Redesigning a minibinder against a YCII-related protein

The target was a bacterial YCII-related domain-containing protein.

Target sequence: MSVYLYRLIPPRPDFPAGMTPAEGAAMQSHFAYWTGQMNRGSVIVYGPVPDPKGTWGIAVLTVGDEAQARTICAGDPAVTANAGFSFELIAMPHAIVRGDTANAS

Starting binder sequence: SDDDDFEEFARLIREIVRENPSSEVTNALWFILFIFGFGGDEFLERLLGMSDDELVRLFRQFGLNSEVIRYLIEIIRRLRRQ

Modelled complex:
Amino acid sequence: MSVYLYRLIPPRPDFPAGMTPAEGAAMQSHFAYWTGQMNRGSVIVYGPVPDPKGTWGIAVLTVGDEAQARTICAGDPAVTANAGFSFELIAMPHAIVRGDTANAS
Amino acid sequence: SDDDDFEEFARLIREIVRENPSSEVTNALWFILFIFGFGGDEFLERLLGMSDDELVRLFRQFGLNSEVIRYLIEIIRRLRRQ
């Protein structure tokens, strides 16, 4: 299992201020999508991250490889809606996940 | 009115969800808690200063139905009284 950090970047630093119907629909689908990924076991945690430069979204994935991670992230409706959201995907080759030390030992 | 308004907002959302409304209402309330987390306390405090008519217009932009909006307006009203 490999660990990846998904970082969702909203269209502007003060999002959700001034949120358009298109942005709202994208975020509703985004929320349902990542809830689904969490229920399938692909995600450890997801949600907003406070930041002085603008709050952003996180999802931490545990998946088989980078191809699977990219497929999951590319499927995010926040991104596919083309509503001004973007994302970054960062490998975490040294991540320690809850249960790794207790369950593996 | 204080910096803990978001925590109370979240508590009130969870209180409503514990009463087991429809799954549609439950999902919408969780979505709202999630999206308000992007705006934090400052966003919520701005909403506390808005009229009910302004809130309804905003919540419709979020794609929420009338039932969910009614819950949210009541939550906002309760926060104003605290």

Every structure and effect reported here was predicted by computation rather than measured.

The first design changed binder Phe62 to Met. In the binder's fourth helix, the phenylalanine had rested against target Met19 and made a backbone hydrogen bond to target Gln28. The predicted takeaway was that binding held about steady. Methionine kept the Met19 contact without the hydrogen bond, suggesting that another hydrophobic side chain could do much the same job. The starting binder remained the template, the best design so far and the basis for the next.

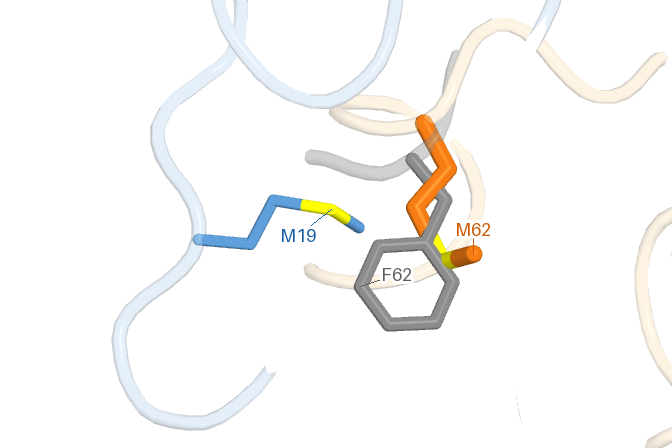
Binder Phe62 to Met beside target Met19, with the old side chain in gray, the new one in orange and the target in blue. Each close-up shows one of several predicted models, with close polar atoms joined by dashes; the text follows the consensus of the predictions, so the two can differ.

Next came two substitutions in the binder's second helix, Phe34 to Tyr and Phe38 to Trp. Phe34 had touched target Met27, His30, Phe31, Tyr46, Gly47 and Pro48. Phe38 had sat among target Pro10, Phe15, Met27, Pro48, Thr55, Trp56 and Gly57, with a backbone hydrogen bond to Thr55. The pair seemed to enhance predicted affinity greatly, and this design became the template.

Tyr34 gave up target Met27 but gained a hydrogen bond to target His30. Trp38 kept its predecessor's contacts and also reached target Leu8 and Pro16, while binder Ile35 lost target Phe15. The added hydroxyl and the larger ring were both plausible contributors, though their effects could not be separated.

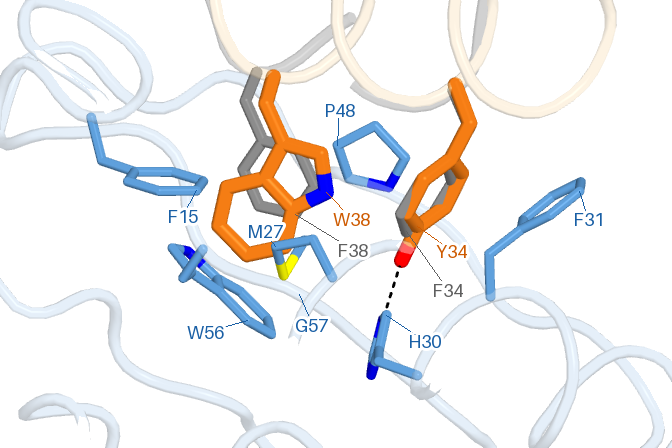
Binder Phe34 to Tyr and Phe38 to Trp, with target Phe15, Met27, His30, Phe31, Pro48, Trp56 and Gly57.

Binder Phe62, still against target Met19 and bonded to target Gln28, was then changed to Leu. Following this substitution, modelled binding was essentially unaltered, and the template stayed. Like methionine, leucine held on to Met19 and dropped the hydrogen bond, so the aromatic ring appeared dispensable.

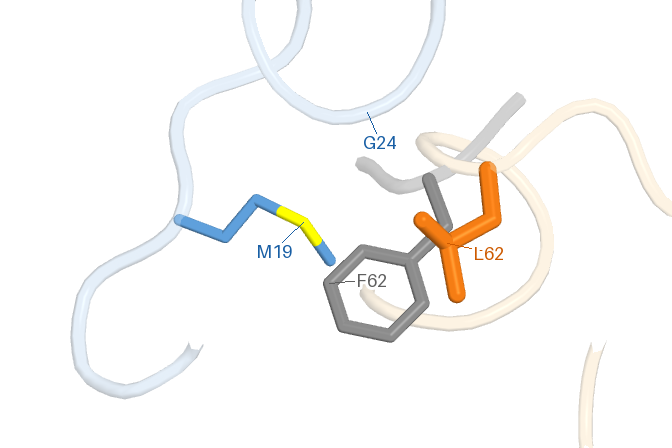
Binder Phe62 to Leu near target Met19 and Gly24.

Another design combined binder Tyr34 to His, Gly37 to Ala and Gln61 to His. Tyr34 had bonded to target His30, Gly37 had grazed target Pro48 and Thr55, and Gln61 had leaned on target Pro21. Bearing these substitutions, the binder was predicted to bind far less strongly. His34 hydrogen-bonded to target Tyr46 but lost His30 and Pro48. Ala37 met Pro48, His61 only skimmed target Met19 and Pro21, and binder Trp38 lost target Leu8. The smaller ring at 34 may have filled its site poorly, although any of the three could have contributed.

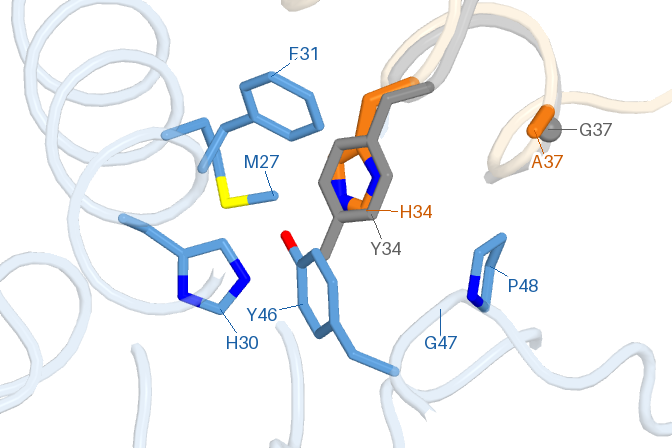
Binder Tyr34 to His and Gly37 to Ala, with target Met27, His30, Phe31, Tyr46, Gly47 and Pro48.

Binder Phe31 to Leu was paired with Tyr34 to Arg. The binder's Phe31 had lain against target Met27, Gln28 and Phe31, while Tyr34 had spanned target His30, Phe31 and the strand from Tyr46 to Pro48. Against the template, the pair likely lost on predicted binding. Leu31 no longer reached Met27, and Arg34 had only target Phe31 and a hydrogen bond to Tyr46. Other contacts shifted too: binder Ile35 gained target Met19 and Phe31, while binder Trp30 lost target Phe31. Removing two aromatic rings probably cost more packing than these shifts restored.

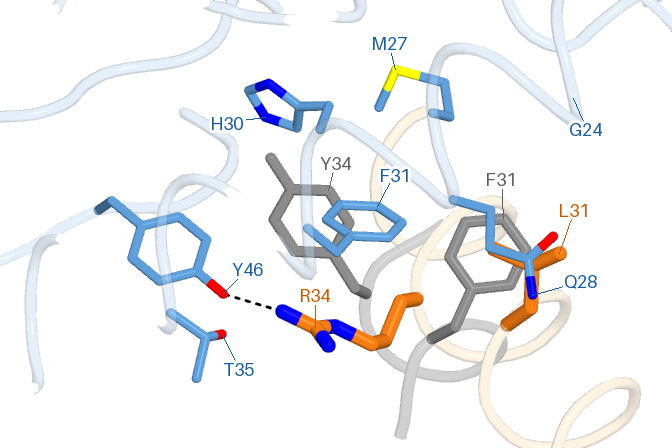
Binder Phe31 to Leu and Tyr34 to Arg, with target residues including Met27, Gln28, His30, Phe31 and Tyr46.

Binder Phe31 to Gln, made alone, replaced that same ring against target Met27, Gln28 and Phe31. Per the model, binding moved downward relative to the template. Glutamine kept the latter two contacts but lost Met27, and binder Ile35 lost target Pro16. A polar amide was probably a poorer partner than a flat hydrophobic ring for this face of the target helix.

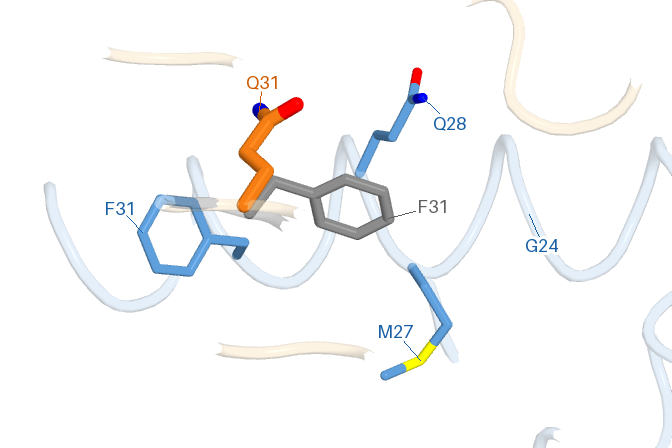
Binder Phe31 to Gln beside target Gly24, Met27, Gln28 and Phe31.

The next design changed binder Tyr34 to Asn and Phe43 to Tyr. Tyr34 had bridged the target's helix and strand, and Phe43, in the binder's third helix, had touched target Pro16. The takeaway from the prediction was that binding deteriorated sharply. Tyr43 still met Pro16, but Asn34 retained only target Phe31. That pointed to position 34 as the likelier cause: asparagine can form hydrogen bonds, but it lacks tyrosine's reach and surface.

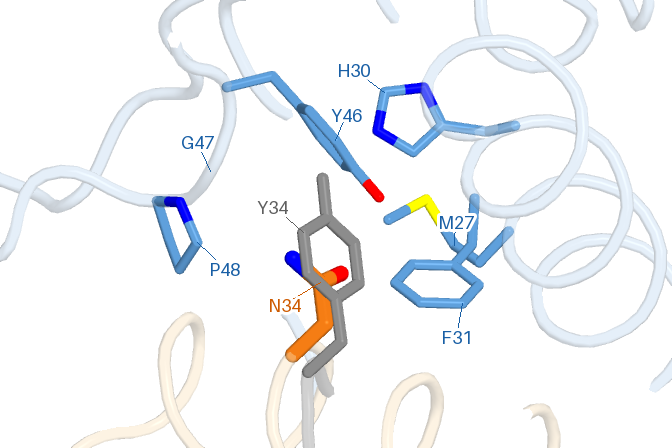
Binder Tyr34 to Asn, with target Met27, His30, Phe31, Tyr46, Gly47 and Pro48.

Binder Phe31 to His, Trp38 to Glu and Phe62 to Tyr came together. Phe31 had covered the target helix around Met27, Trp38 had filled the pocket lined by target Leu8, Phe15 and Trp56, and Phe62 had touched target Met19. The combination seemed to diminish predicted affinity severely. The binder could not be placed reliably, so there were no new contacts to interpret. Putting a charged glutamate into a largely hydrophobic pocket was a plausible cause, but it was not tested alone.

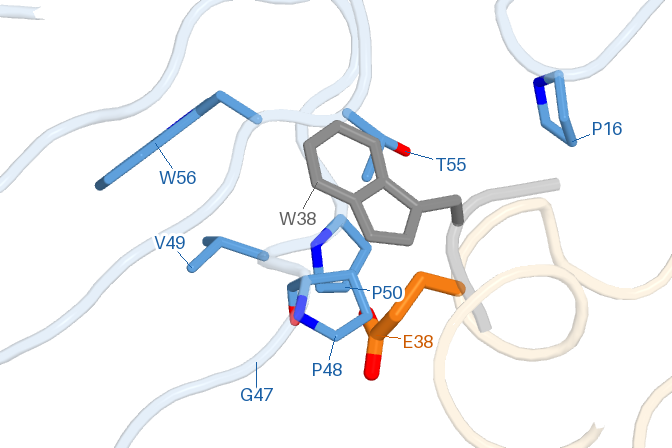
Binder Trp38 to Glu, laid onto the template's pose, with target residues including Pro16, Pro48, Thr55 and Trp56.

Binder Tyr34 to Val and Gly37 to Phe removed the ring beside target His30 and added one where glycine had brushed target Pro48 and Thr55. Following these substitutions, computed binding was greatly reduced. Val34 touched only target Phe31, Phe37 hardly reached Pro48, and binder Trp38 lost target Leu8. A ring one helical turn along apparently could not stand in for the ring at 34.

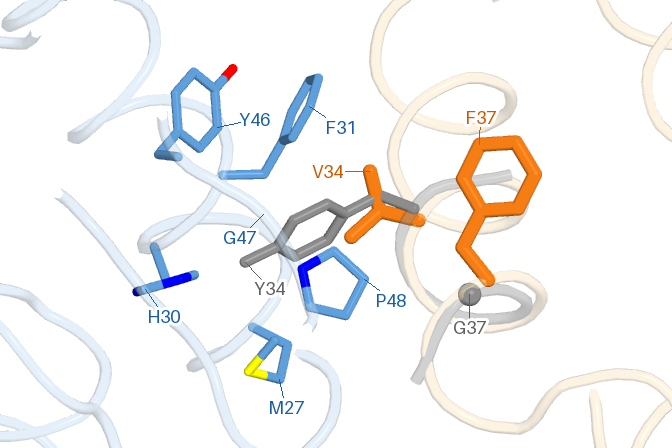
Binder Tyr34 to Val and Gly37 to Phe, with target Met27, His30, Phe31, Tyr46, Gly47 and Pro48.

Three binder aromatics were then exchanged: Tyr34 to Leu, Phe43 to Leu and Phe62 to Val. Their partners had included target His30, Pro16 and Met19, respectively. Bearing all three substitutions, the binder was expected to bind much less strongly. Leu34 kept target Phe31, Gly47 and Pro48 but lost His30 and Tyr46, and neither Leu43 nor Val62 made a lasting contact. Binder Ile35 also lost target Pro16, and Trp38 its hydrogen bond to target Thr55. With losses so widespread, no one substitution could be blamed.

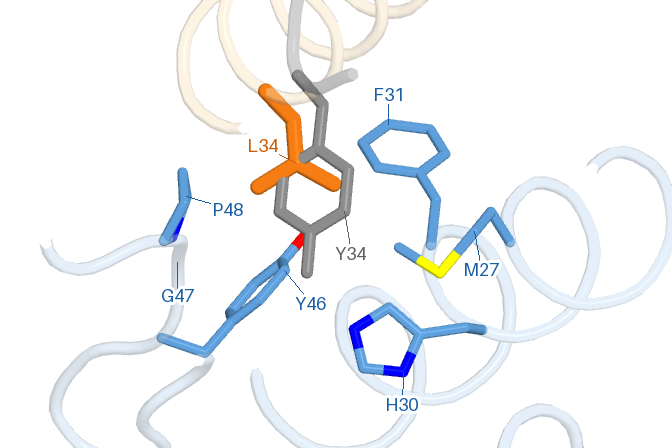
Binder Tyr34 to Leu among target Met27, His30, Phe31, Tyr46, Gly47 and Pro48.

Binder Gly39 to Pro altered a second-helix residue that had only grazed target Pro16. Against the template, it likely lost on modelled binding by a wide margin. No dependable bound arrangement emerged. Proline restricts the backbone and lacks the amide hydrogen that helices rely on, so it may have distorted the segment holding neighbouring Trp38.

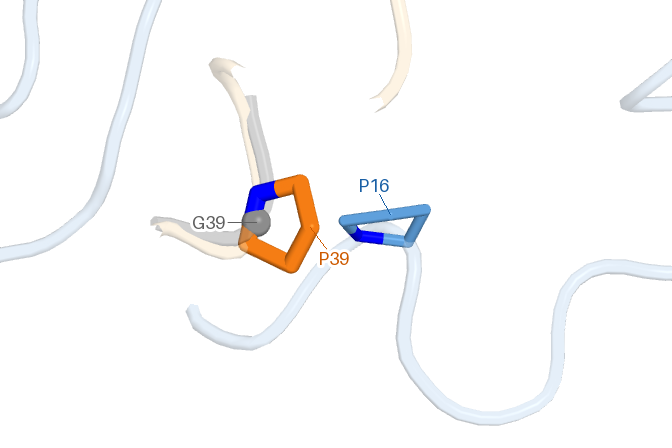
Binder Gly39 to Pro near target Pro16.

Binder Ile35 to Pro was combined with Arg46 to Gln. Ile35 had touched target Pro16 and Met27, while Arg46, in the third helix, had just reached target Ala17. Per the model, binding moved steeply downward, and the binder's position was again uncertain. A proline inside the helix carrying Tyr34 and Trp38 seemed the likelier culprit, though a cost at position 46 was also possible.

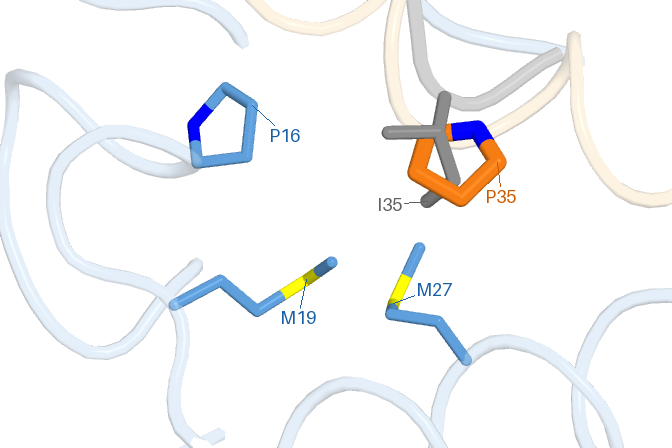
Binder Ile35 to Pro, with target Pro16, Met19 and Met27.

Binder Arg46 to Leu changed only that residue at the fringe of target Ala17. The predicted takeaway was that binding deteriorated. Leucine made no consistent target contact, but losing so faint a touch did not readily explain the result. The arginine's charge, or its role within the binder, may have mattered.

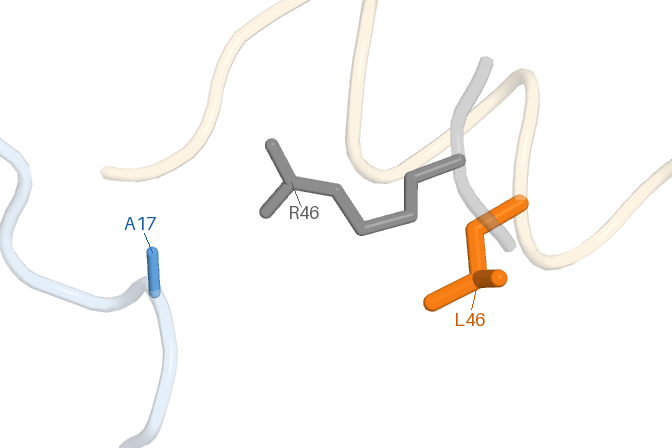
Binder Arg46 to Leu near target Ala17.

Binder Gly37 to Tyr and Trp38 to Met changed adjacent residues. Glycine had skirted target Pro48 and Thr55, and tryptophan had reached across its pocket from target Leu8 to Trp56. The pair seemed to diminish computed affinity greatly. Tyr37 settled against Pro48, but Met38 retained only target Phe15, Pro48 and Thr55, including the backbone bond. Binder Tyr34 traded target Tyr46 for Met27, and Phe62 lost its bond to target Gln28. Methionine was probably too slender for the pocket, though the added bulk at 37 may also have hurt.

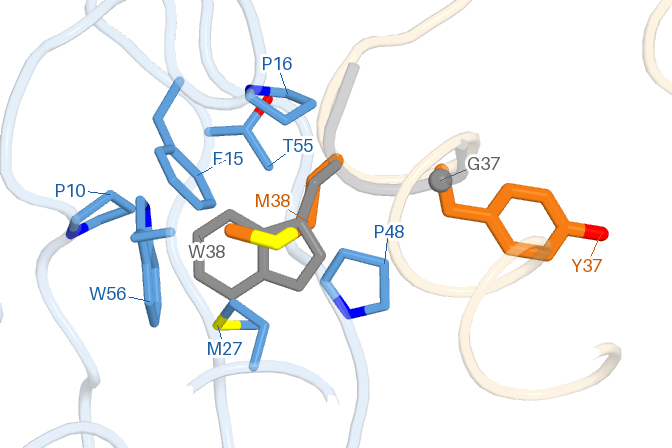
Binder Gly37 to Tyr and Trp38 to Met, with target Pro10, Phe15, Pro16, Met27, Pro48, Thr55 and Trp56.

Binder Phe62 to Met returned, now alongside Tyr34 and Trp38, again replacing the ring against target Met19. Following the substitution, predicted binding was about the same, and the template was kept. This time methionine preserved both Met19 and the backbone bond to target Gln28. Similar outcomes with and without that bond suggested that it counted for little.

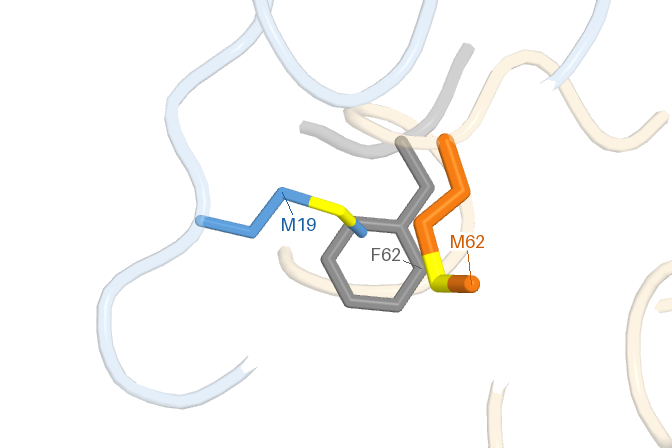
Binder Phe62 to Met next to target Met19.

Binder Phe43 to Leu was then made alone, replacing the ring that had rested on target Pro16. Bearing this substitution, the binder was predicted to bind more strongly, and it became the template. Leu43 only brushed Pro16, but binder Phe62 gained target Thr20, Pro21 and Gly24. Binder Ile35 lost Pro16, and Trp38 lost its bond to target Thr55. The smaller side chain may have let the fourth helix settle closer to the target. In hindsight, the earlier triple containing Leu43 probably suffered from its other substitutions.

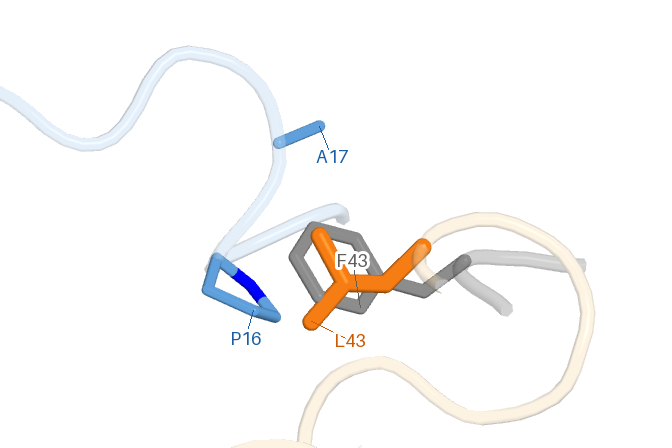
Binder Phe43 to Leu beside target Pro16 and Ala17.

Another design changed binder Ser22 to Asp, Asn27 to Asp and Trp30 to Asp. Ser22, in a loop, had made no stable target contact. In the second helix, Asn27 had grazed target Phe31 and Trp30 had lain against it. Against the template, the trio likely won on predicted binding and was carried forward. Each aspartate showed the same contact pattern as the residue it replaced, so contacts did not explain the gain. Added negative charge might have helped, but no single substitution could be credited.

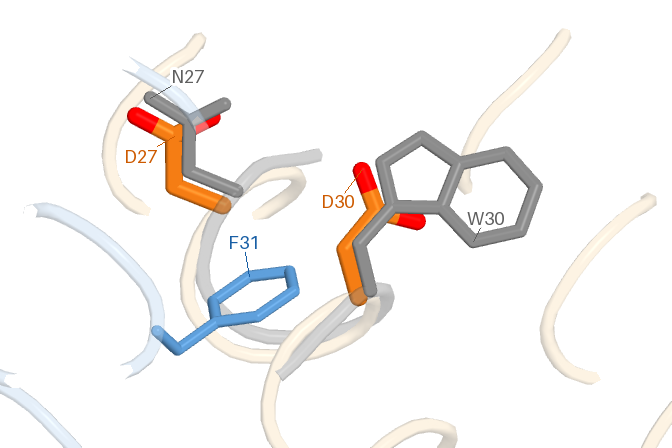
Binder Asn27 to Asp and Trp30 to Asp beside target Phe31.

That design was the best overall, with a confidently modelled interface and far better predicted binding than the start. It carried Ser22 to Asp, Asn27 to Asp, Trp30 to Asp, Phe34 to Tyr, Phe38 to Trp and Phe43 to Leu.

Final binder sequence: SDDDDFEEFARLIREIVRENPDSEVTDALDFILYIFGWGGDELLERLLGMSDDELVRLFRQFGLNSEVIRYLIEIIRRLRRQ

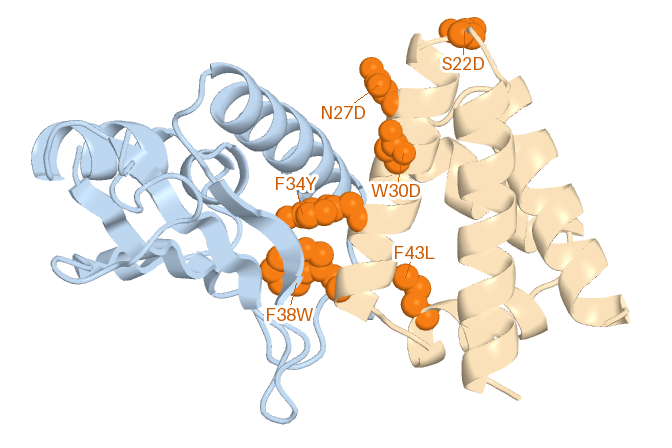
The whole final complex, with the target in pale blue, the binder in pale orange and side chains that differ from the start as orange spheres.

For this target, the predictions favored three aromatic side chains along the binder's second helix. Binder Phe31 covered target Met27, Gln28 and Phe31. Tyr34 bridged the target's helix and strand while hydrogen-bonding to target His30, and Trp38 filled the broad hydrophobic pocket around target Leu8, Phe15 and Trp56. Between them, binder Ile35 added hydrophobic contact with target Met27.

Around that core, the predictions favored leucine over phenylalanine at binder position 43, and aspartates at 22, 27 and 30 as a set. They also preferred arginine to leucine at 46. Position 62 accepted Phe, Met or Leu against target Met19, although those comparisons preceded the wider contacts Phe62 made alongside Leu43. The changes to avoid were replacing Phe31, Tyr34 or Trp38 and putting proline into the second helix, since every design that did so was predicted to bind worse. Gly37 was the safer choice too, though larger residues there were only tried together with the loss of a core aromatic.